The binder covers a largely helical surface of a DUF465 domain-containing protein, where tyrosines and aliphatic side chains lie among glutamates and other polar residues. The structures and outcomes described here are computational predictions, untested by experiment.

Target sequence: MNDYINRYQRQYKNALKTYEKLEKVKAEIDFKLKSNPVCSHLHKDLRTVNLDIKITLNEIEHIESHIHQHES

Starting nanobody (VHH) sequence: EVQLVESGGGVVQPGGSLRLSCAASGFTFRINNMYWYRQAAGIERELIASIYVLGRTIYVDSVKGRFTISRDNSENTMYLQMNSLRAEDTGLYYCAKAKEENLLFPPRNPEDYYWGQGTLVTVSS

Backbone model:
């Protein structure tokens, strides 16, 4: 029981840290696109970051719903 | 500096409604789980509602169905809509943030939170 809770707590902490980091990277790409809006490599990077954000948010949601599904 | 400022408390009759607000600053609001506590005179603070980063909510049984916690990340603000108020809901209402970030479960020790000053809710006939 406690081992599963500790693993989920660690996964959750890591996922939220990853989400914050990815949002910072996205903001940097968005800033660069203001001055170079048709740059193909920036748009590729933006797609990659957006996919990584989606994956990370899905992980966060999964952990939240799994742990709390019986309390609502 | 982490700051939490509650507002919206007041005096209402039983069956009435109030909406509390918590204005937050000094941290990245959108990635933090947030909590409402209340404290009746002479007893310990009670966790009554939690809202998670993605909007999942958890309530204690005594407020479930009557209170609604919500958040607006663009305004760095959390809310508590309180309906069907009862005399036993009277107390000082606090918004809270855990000092350790990214916790899945609310800490049990009050010293592990940042607290606001509280906003007083009085339900009397």
């Amino acid at each position: 029981m406690n081992d599963y809770i500790n693993r989920y707590q660690r996964q959750y902490k890591n996922a939220l840290k990853t989400y914050e980091k990815l949002e910072k990277v996205k903001a940097e790409i968005d800033f660069k696109l203001k001055s170079n809006p048709v740059c193909s490599h920036l748009h590729k990077d933006l797609r990659t970051v957006n996919l990584d954000i989606k994956i990370t948010l899905n992980e966060i949601e999964h952990i939240e719903s799994h742990i709390h599904q019986h309390e609502s | 500096e982490v700051q939490l400022v509650e507002s919206g408390g007041g005096v209402v009759q039983p069956g009435g409604s109030l909406r509390l607000s918590c204005a937050a600053s000094g941290f990245t609001f959108r990635i933090n789980n947030m909590y409402w506590y209340r404290q009746a005179a002479g007893i310990e603070r009670e966790l009554i509602a939690s809202i998670y980063v993605l909007g999942r909510t958890i309530y204690v049984d005594s407020v479930k169905g009557r209170f609604t916690i919500s958040r607006d990340n663009s305004e760095n603000t959390m809310y508590l809509q309180m309906n069907s108020l009862r005399a036993e809901d009277t107390g000082l209402y606090y918004c809270a943030k855990a000092k350790e970030e990214n916790l899945l479960f609310p800490p049990r020790n009050p010293e592990d939170y940042y607290w606001g000053q509280g906003t007083l809710v009085t339900v009397s006939s």

Numbering is sequential along each chain and follows no antibody scheme. Initially, the binder's CDR1 loop meets target Tyr12, Tyr19 and Glu20, CDR2 lies mainly along target Ile60 to His68, and CDR3 spans both helical stretches. Each trial makes changes to the template, the best binder so far.

## Trial 1: Positions 53 and 105

V53L+F105Y is predicted to be tolerated, ranking about level with the template, which is retained. Leucine rests on target Leu16 as valine does. Tyrosine keeps the phenylalanine's contacts with target Ile5 and Ile67 and adds His70, without evident benefit.

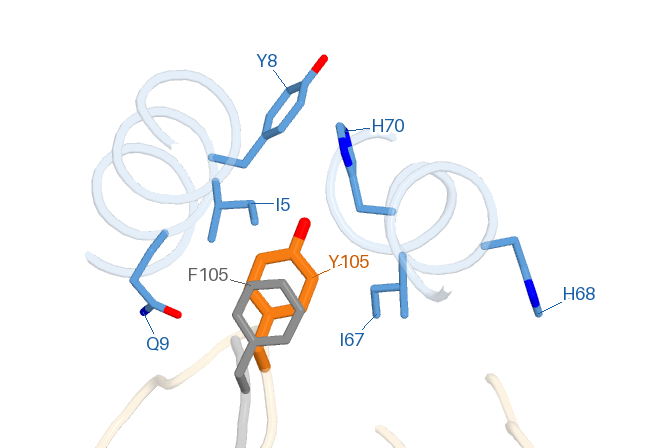
F105Y near target Ile5, Ile67 and His70, with the old side chain gray, the new one orange and target residues blue. Throughout, dashed lines are the polar contacts of just the one model drawn; some don't hold up in repeat predictions, and the text doesn't count them.

## Trial 2: Positions 100 and 104

The predicted effect of E100M+L104K is negative, and the variant cannot be placed reliably. In the template, Glu100 pairs with target Lys13, while Leu104 sits among target Tyr8, Gln9, Tyr12, Ile63 and Ile67. Losing the salt bridge or putting a charge in that mostly hydrophobic pocket could each be responsible.

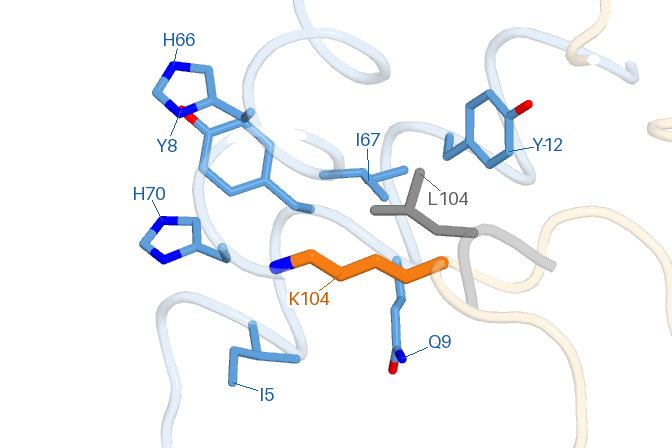
L104K with target Tyr8, Gln9, Tyr12 and Ile67.

## Trial 3: Position 102

N102G is far superior by the score and becomes the template. Glycine keeps the backbone hydrogen bond to target Gln9 but gives up packing against Lys13 and Leu16. In CDR1, Thr28 gains a hydrogen bond to target Glu20, and Arg30 reaches target Glu23. Removing the side chain may let CDR3 relax and the binder settle more favorably.

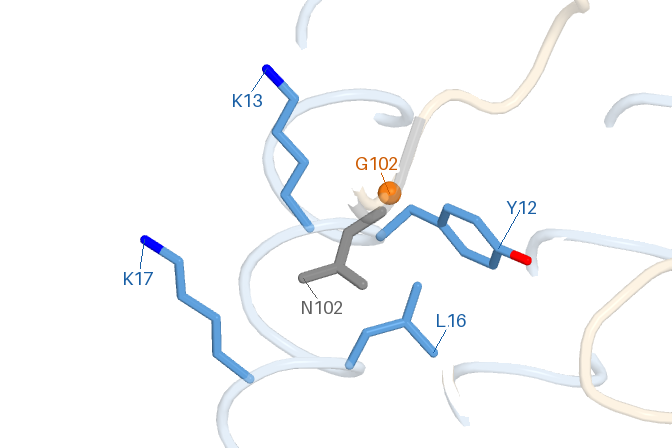
N102G beside target Tyr12, Lys13 and Leu16.

## Trial 4: Position 31

I31G is predicted to be severely damaging. The CDR1 isoleucine lies against target Tyr19 and Glu20, whereas glycine only grazes the surface. Binder Thr28 also loses its hold on Glu20, although binder Arg30 gains a salt bridge there. The isoleucine's bulk probably seats this loop.

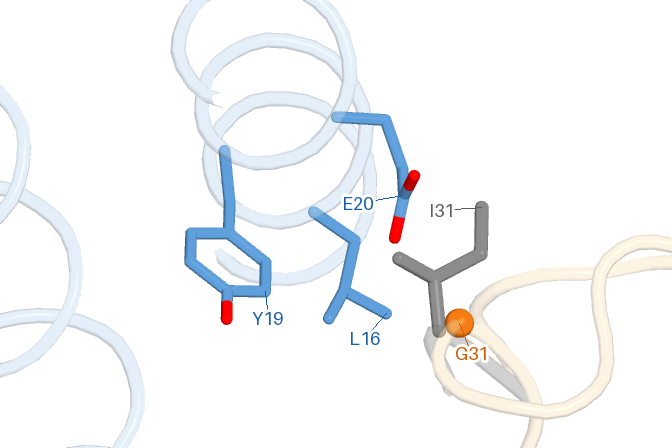
I31G opposite target Leu16, Tyr19 and Glu20.

## Trial 5: Positions 30 and 103

R30S+L103A is inferior by the score. Serine loses the arginine's contact with target Glu23, while position 103 makes little contact in either form. Binder Tyr52 also separates from target His68. Lost reach in CDR1 or an altered CDR3 shape could explain the decline.

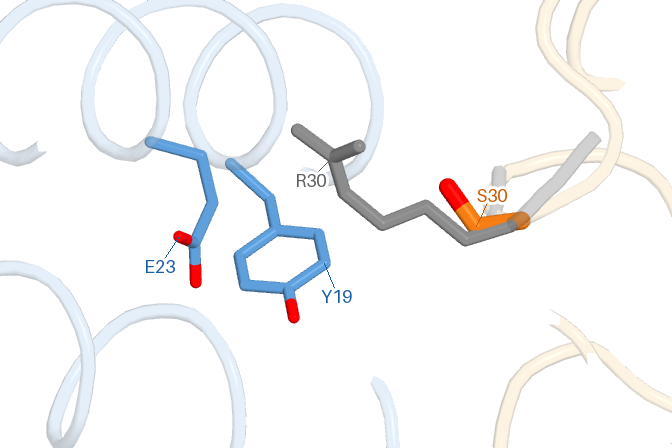
R30S near target Tyr19 and Glu23.

## Trial 6: Positions 53 and 56

For V53A+R56S, the predicted effect is negative. Ala53 trades packing on target Leu16 for a backbone hydrogen bond to Glu64. Binder Ser56 lacks the arginine's hydrogen bond to target Ser65 and scarcely reaches His68. The shortened CDR2 side chains apparently lose more than the backbone recovers.

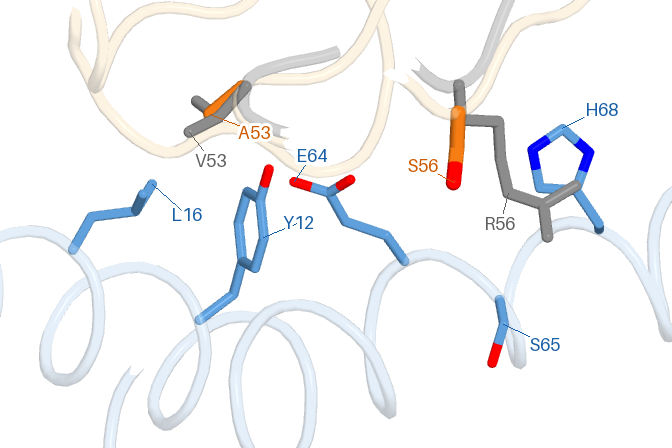
V53A+R56S with target Leu16, Glu64, Ser65 and His68.

## Trial 7: Positions 100 and 104

E100I+L104Y is predicted to be damaging. Isoleucine forfeits the salt bridge to target Lys13. Tyrosine hydrogen-bonds to the target backbone at His66 and Ile67 but lacks leucine's packing on Tyr12, and binder Tyr52 and Ile58 leave target His68. The ring may fit the pocket poorly, though its effect is not isolated.

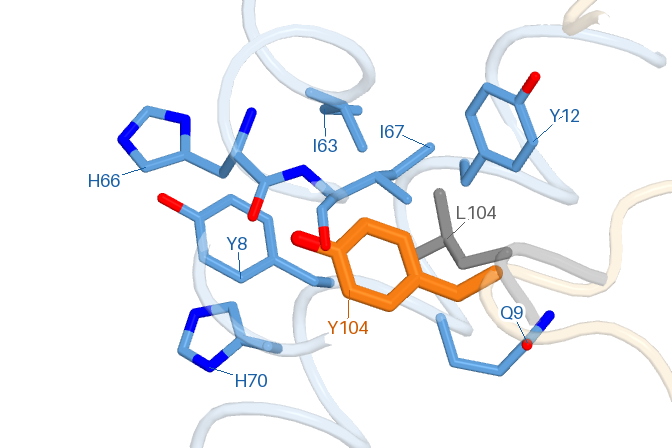
L104Y among target Tyr8, Tyr12, His66 and Ile67.

## Trial 8: Positions 53 and 104

By the score, V53L+L104I is far inferior. Position 53 still touches target Leu16, but Ile104 loses target Tyr8 and Ile63 and leans on His68. Since V53L is tolerated in the first trial's pairing, suspicion falls on isoleucine, whose branch near the backbone may prevent it from filling the pocket.

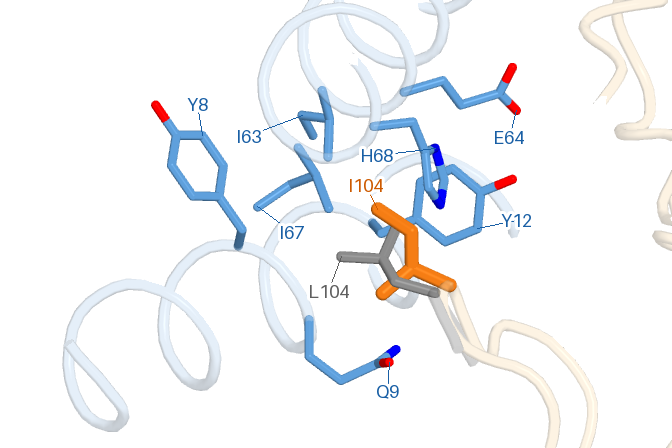
L104I among target Tyr8, Tyr12, Ile63 and His68.

## Trial 9: Position 100

The predicted effect of E100D is neutral, so the template keeps glutamate. Aspartate preserves the salt bridge to target Lys13 without the accompanying packing, suggesting that charge matters more here than length.

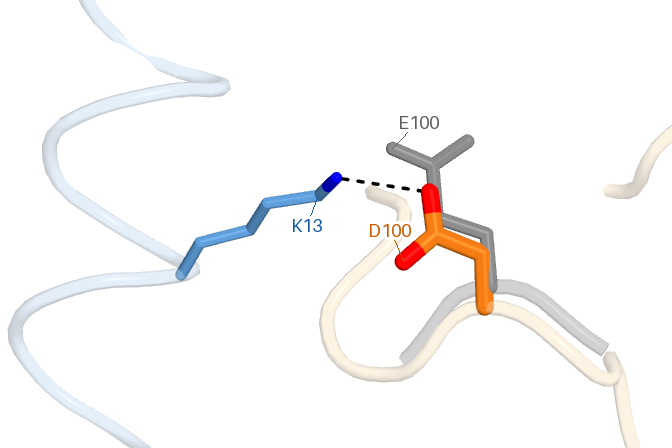
E100D beside target Lys13.

## Trial 10: Positions 33 and 105

N33F+F105K is predicted to be highly advantageous, and both changes enter the template. Phe33 replaces a hydrogen bond to target Tyr12 with packing, which suits two aromatic rings. Position 105 moves from target Ile67 and His68 to Ile5. In CDR2, Leu54 gains a backbone hydrogen bond to target Glu64, and Arg56 a salt bridge to target Glu61. Either change, or both, may drive the gain.

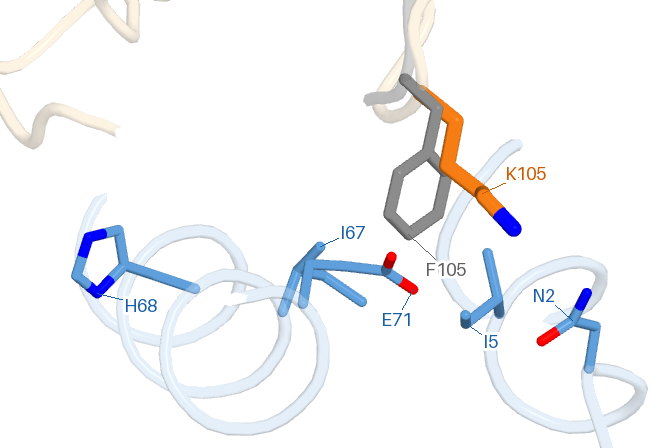
F105K with target Ile5, Ile67 and His68.

## Trial 11: Positions 52 and 58

Y52N+I58R has a strongly negative predicted effect. Asn52 hydrogen-bonds to target Glu64, while Arg58 bonds to target His68 and forms a salt bridge with Glu71. However, both positions stop packing against His68, and binder Thr57 loses its backbone bond to it. The new polar links seem a poor substitute for enclosing this histidine.

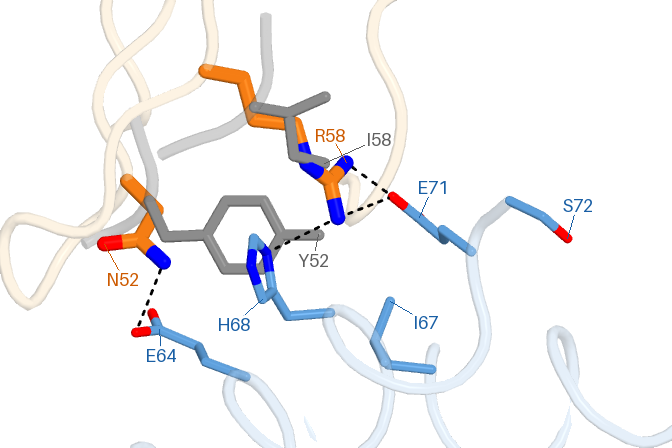
Y52N+I58R near target Glu64, His68 and Glu71.

## Trial 12: Position 52

Y52V is inferior to the template by the score. Valine retains contact with target Glu64 but not His68, and binder Arg56 loses interactions with target Glu61, Ser65 and His68. The tyrosine ring may therefore both cover the histidine and help position the arginine.

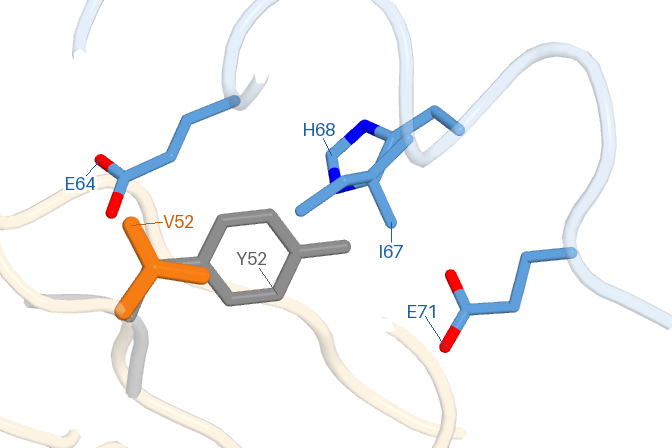
Y52V beside target Glu64, Ile67 and His68.

## Trial 13: Position 56

R56Q is predicted to be damaging. Glutamine hydrogen-bonds to target Ser65 and His68 but, being neutral, cannot keep the salt bridge to Glu61. Positive charge appears useful on this acidic stretch.

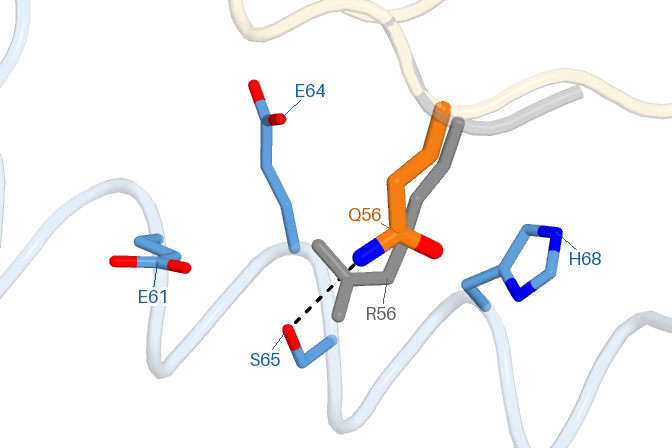
R56Q with target Glu61, Ser65 and His68.

## Trial 14: Positions 31 and 104

The predicted effect of I31M+L104S is strongly negative. No dependable arrangement of the complex emerges, so contacts cannot explain the result. Small, polar serine would probably leave the leucine's pocket underfilled, and methionine might also disturb packing on target Tyr19 and Glu20.

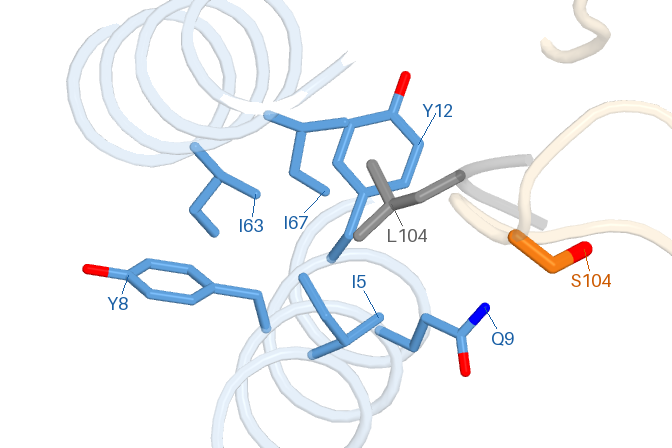
L104S with target Tyr8, Tyr12, Ile63 and Ile67.

## Trial 15: Position 56

R56S is far inferior by the score. Serine still touches target His68 but loses both the Glu61 salt bridge and the Ser65 hydrogen bond, and binder Ile58 slips off His68. The larger penalty than with glutamine suggests that reach matters alongside charge.

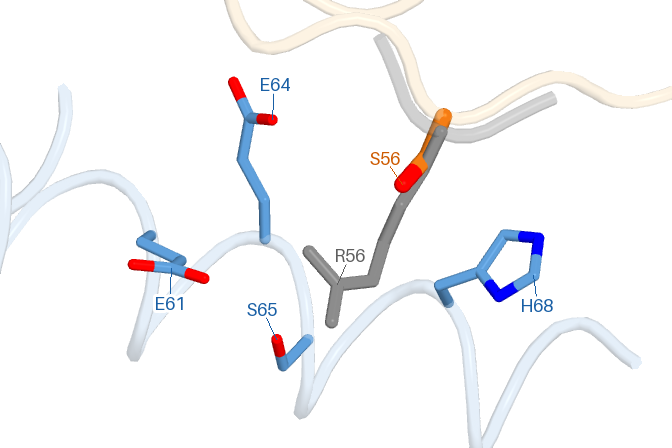
R56S opposite target Glu61, Ser65 and His68.

## Trial 16: Positions 54 and 56

L54A+R56I is predicted to be very damaging. Ala54 keeps its contacts with target Ile60 and Glu61 and its backbone bond to Glu64, but no longer packs against the latter. Binder Ile56 rests on target Glu64 and His68 without arginine's polar interactions. That loss plausibly contributes, as may the smaller alanine.

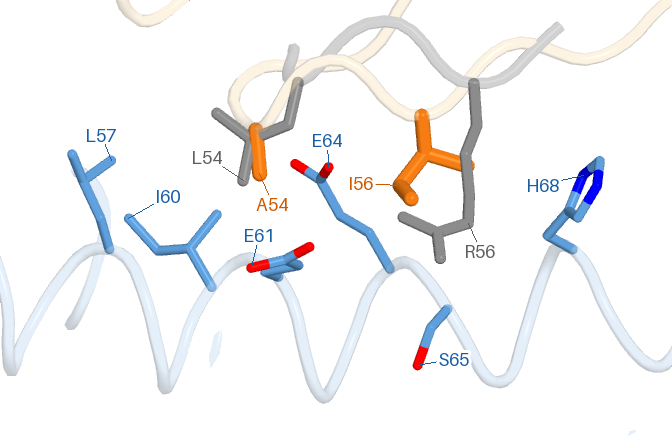
L54A+R56I along target Ile60, Glu61, Glu64 and His68.

## Trial 17: Position 53

V53P is about equal by the score, and the template stands. Proline gives up packing on target Leu16 and the backbone bond to Glu64. Binder Ile31 now touches target Leu16, and binder Tyr52 bonds to the backbone of target His68, which may compensate.

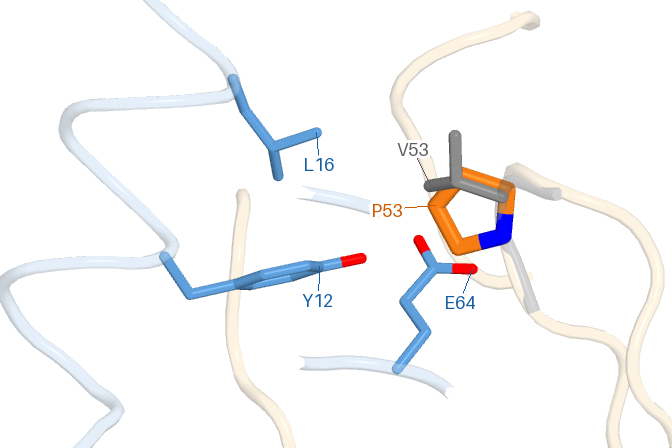
V53P near target Tyr12, Leu16 and Glu64.

## The best design and the target's preferences

The best variant carries N33F+N102G+F105K. It is far superior to the start by the score, and its interface is predicted with confidence.

Final sequence: EVQLVESGGGVVQPGGSLRLSCAASGFTFRINFMYWYRQAAGIERELIASIYVLGRTIYVDSVKGRFTISRDNSENTMYLQMNSLRAEDTGLYYCAKAKEEGLLKPPRNPEDYYWGQGTLVTVSS

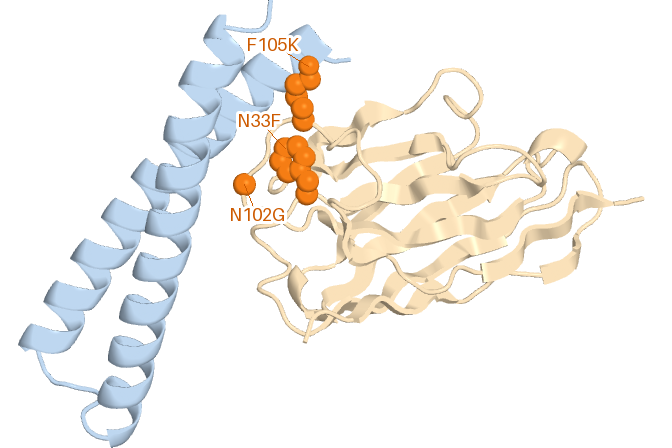
The final complex, with the target pale blue, the binder pale orange and side chains that differ from the start as orange spheres.

In CDR3, the predictions favor leucine at 104, in the pocket formed by target Tyr8, Gln9, Tyr12, Ile63 and Ile67. Every replacement ranks lower, although each comes with a second change. They also favor glycine at 102 and accept either acidic residue at 100, facing target Lys13. In CDR1, they favor Ile31 against target Tyr19 and Glu20, and Phe33 on target Tyr12 when combined with binder Lys105.

In CDR2, the preferred arrangement has Tyr52 and Ile58 covering target His68, Leu54 on target Ile60, and a long, positive Arg56 reaching target Glu61 and Ser65. Position 53 appears more permissive. The predictions disfavor shrinking binder residues 31, 52 or 56, altering the shape or polarity of residue 104, and exchanging the packing around target His68 for additional polar bonds.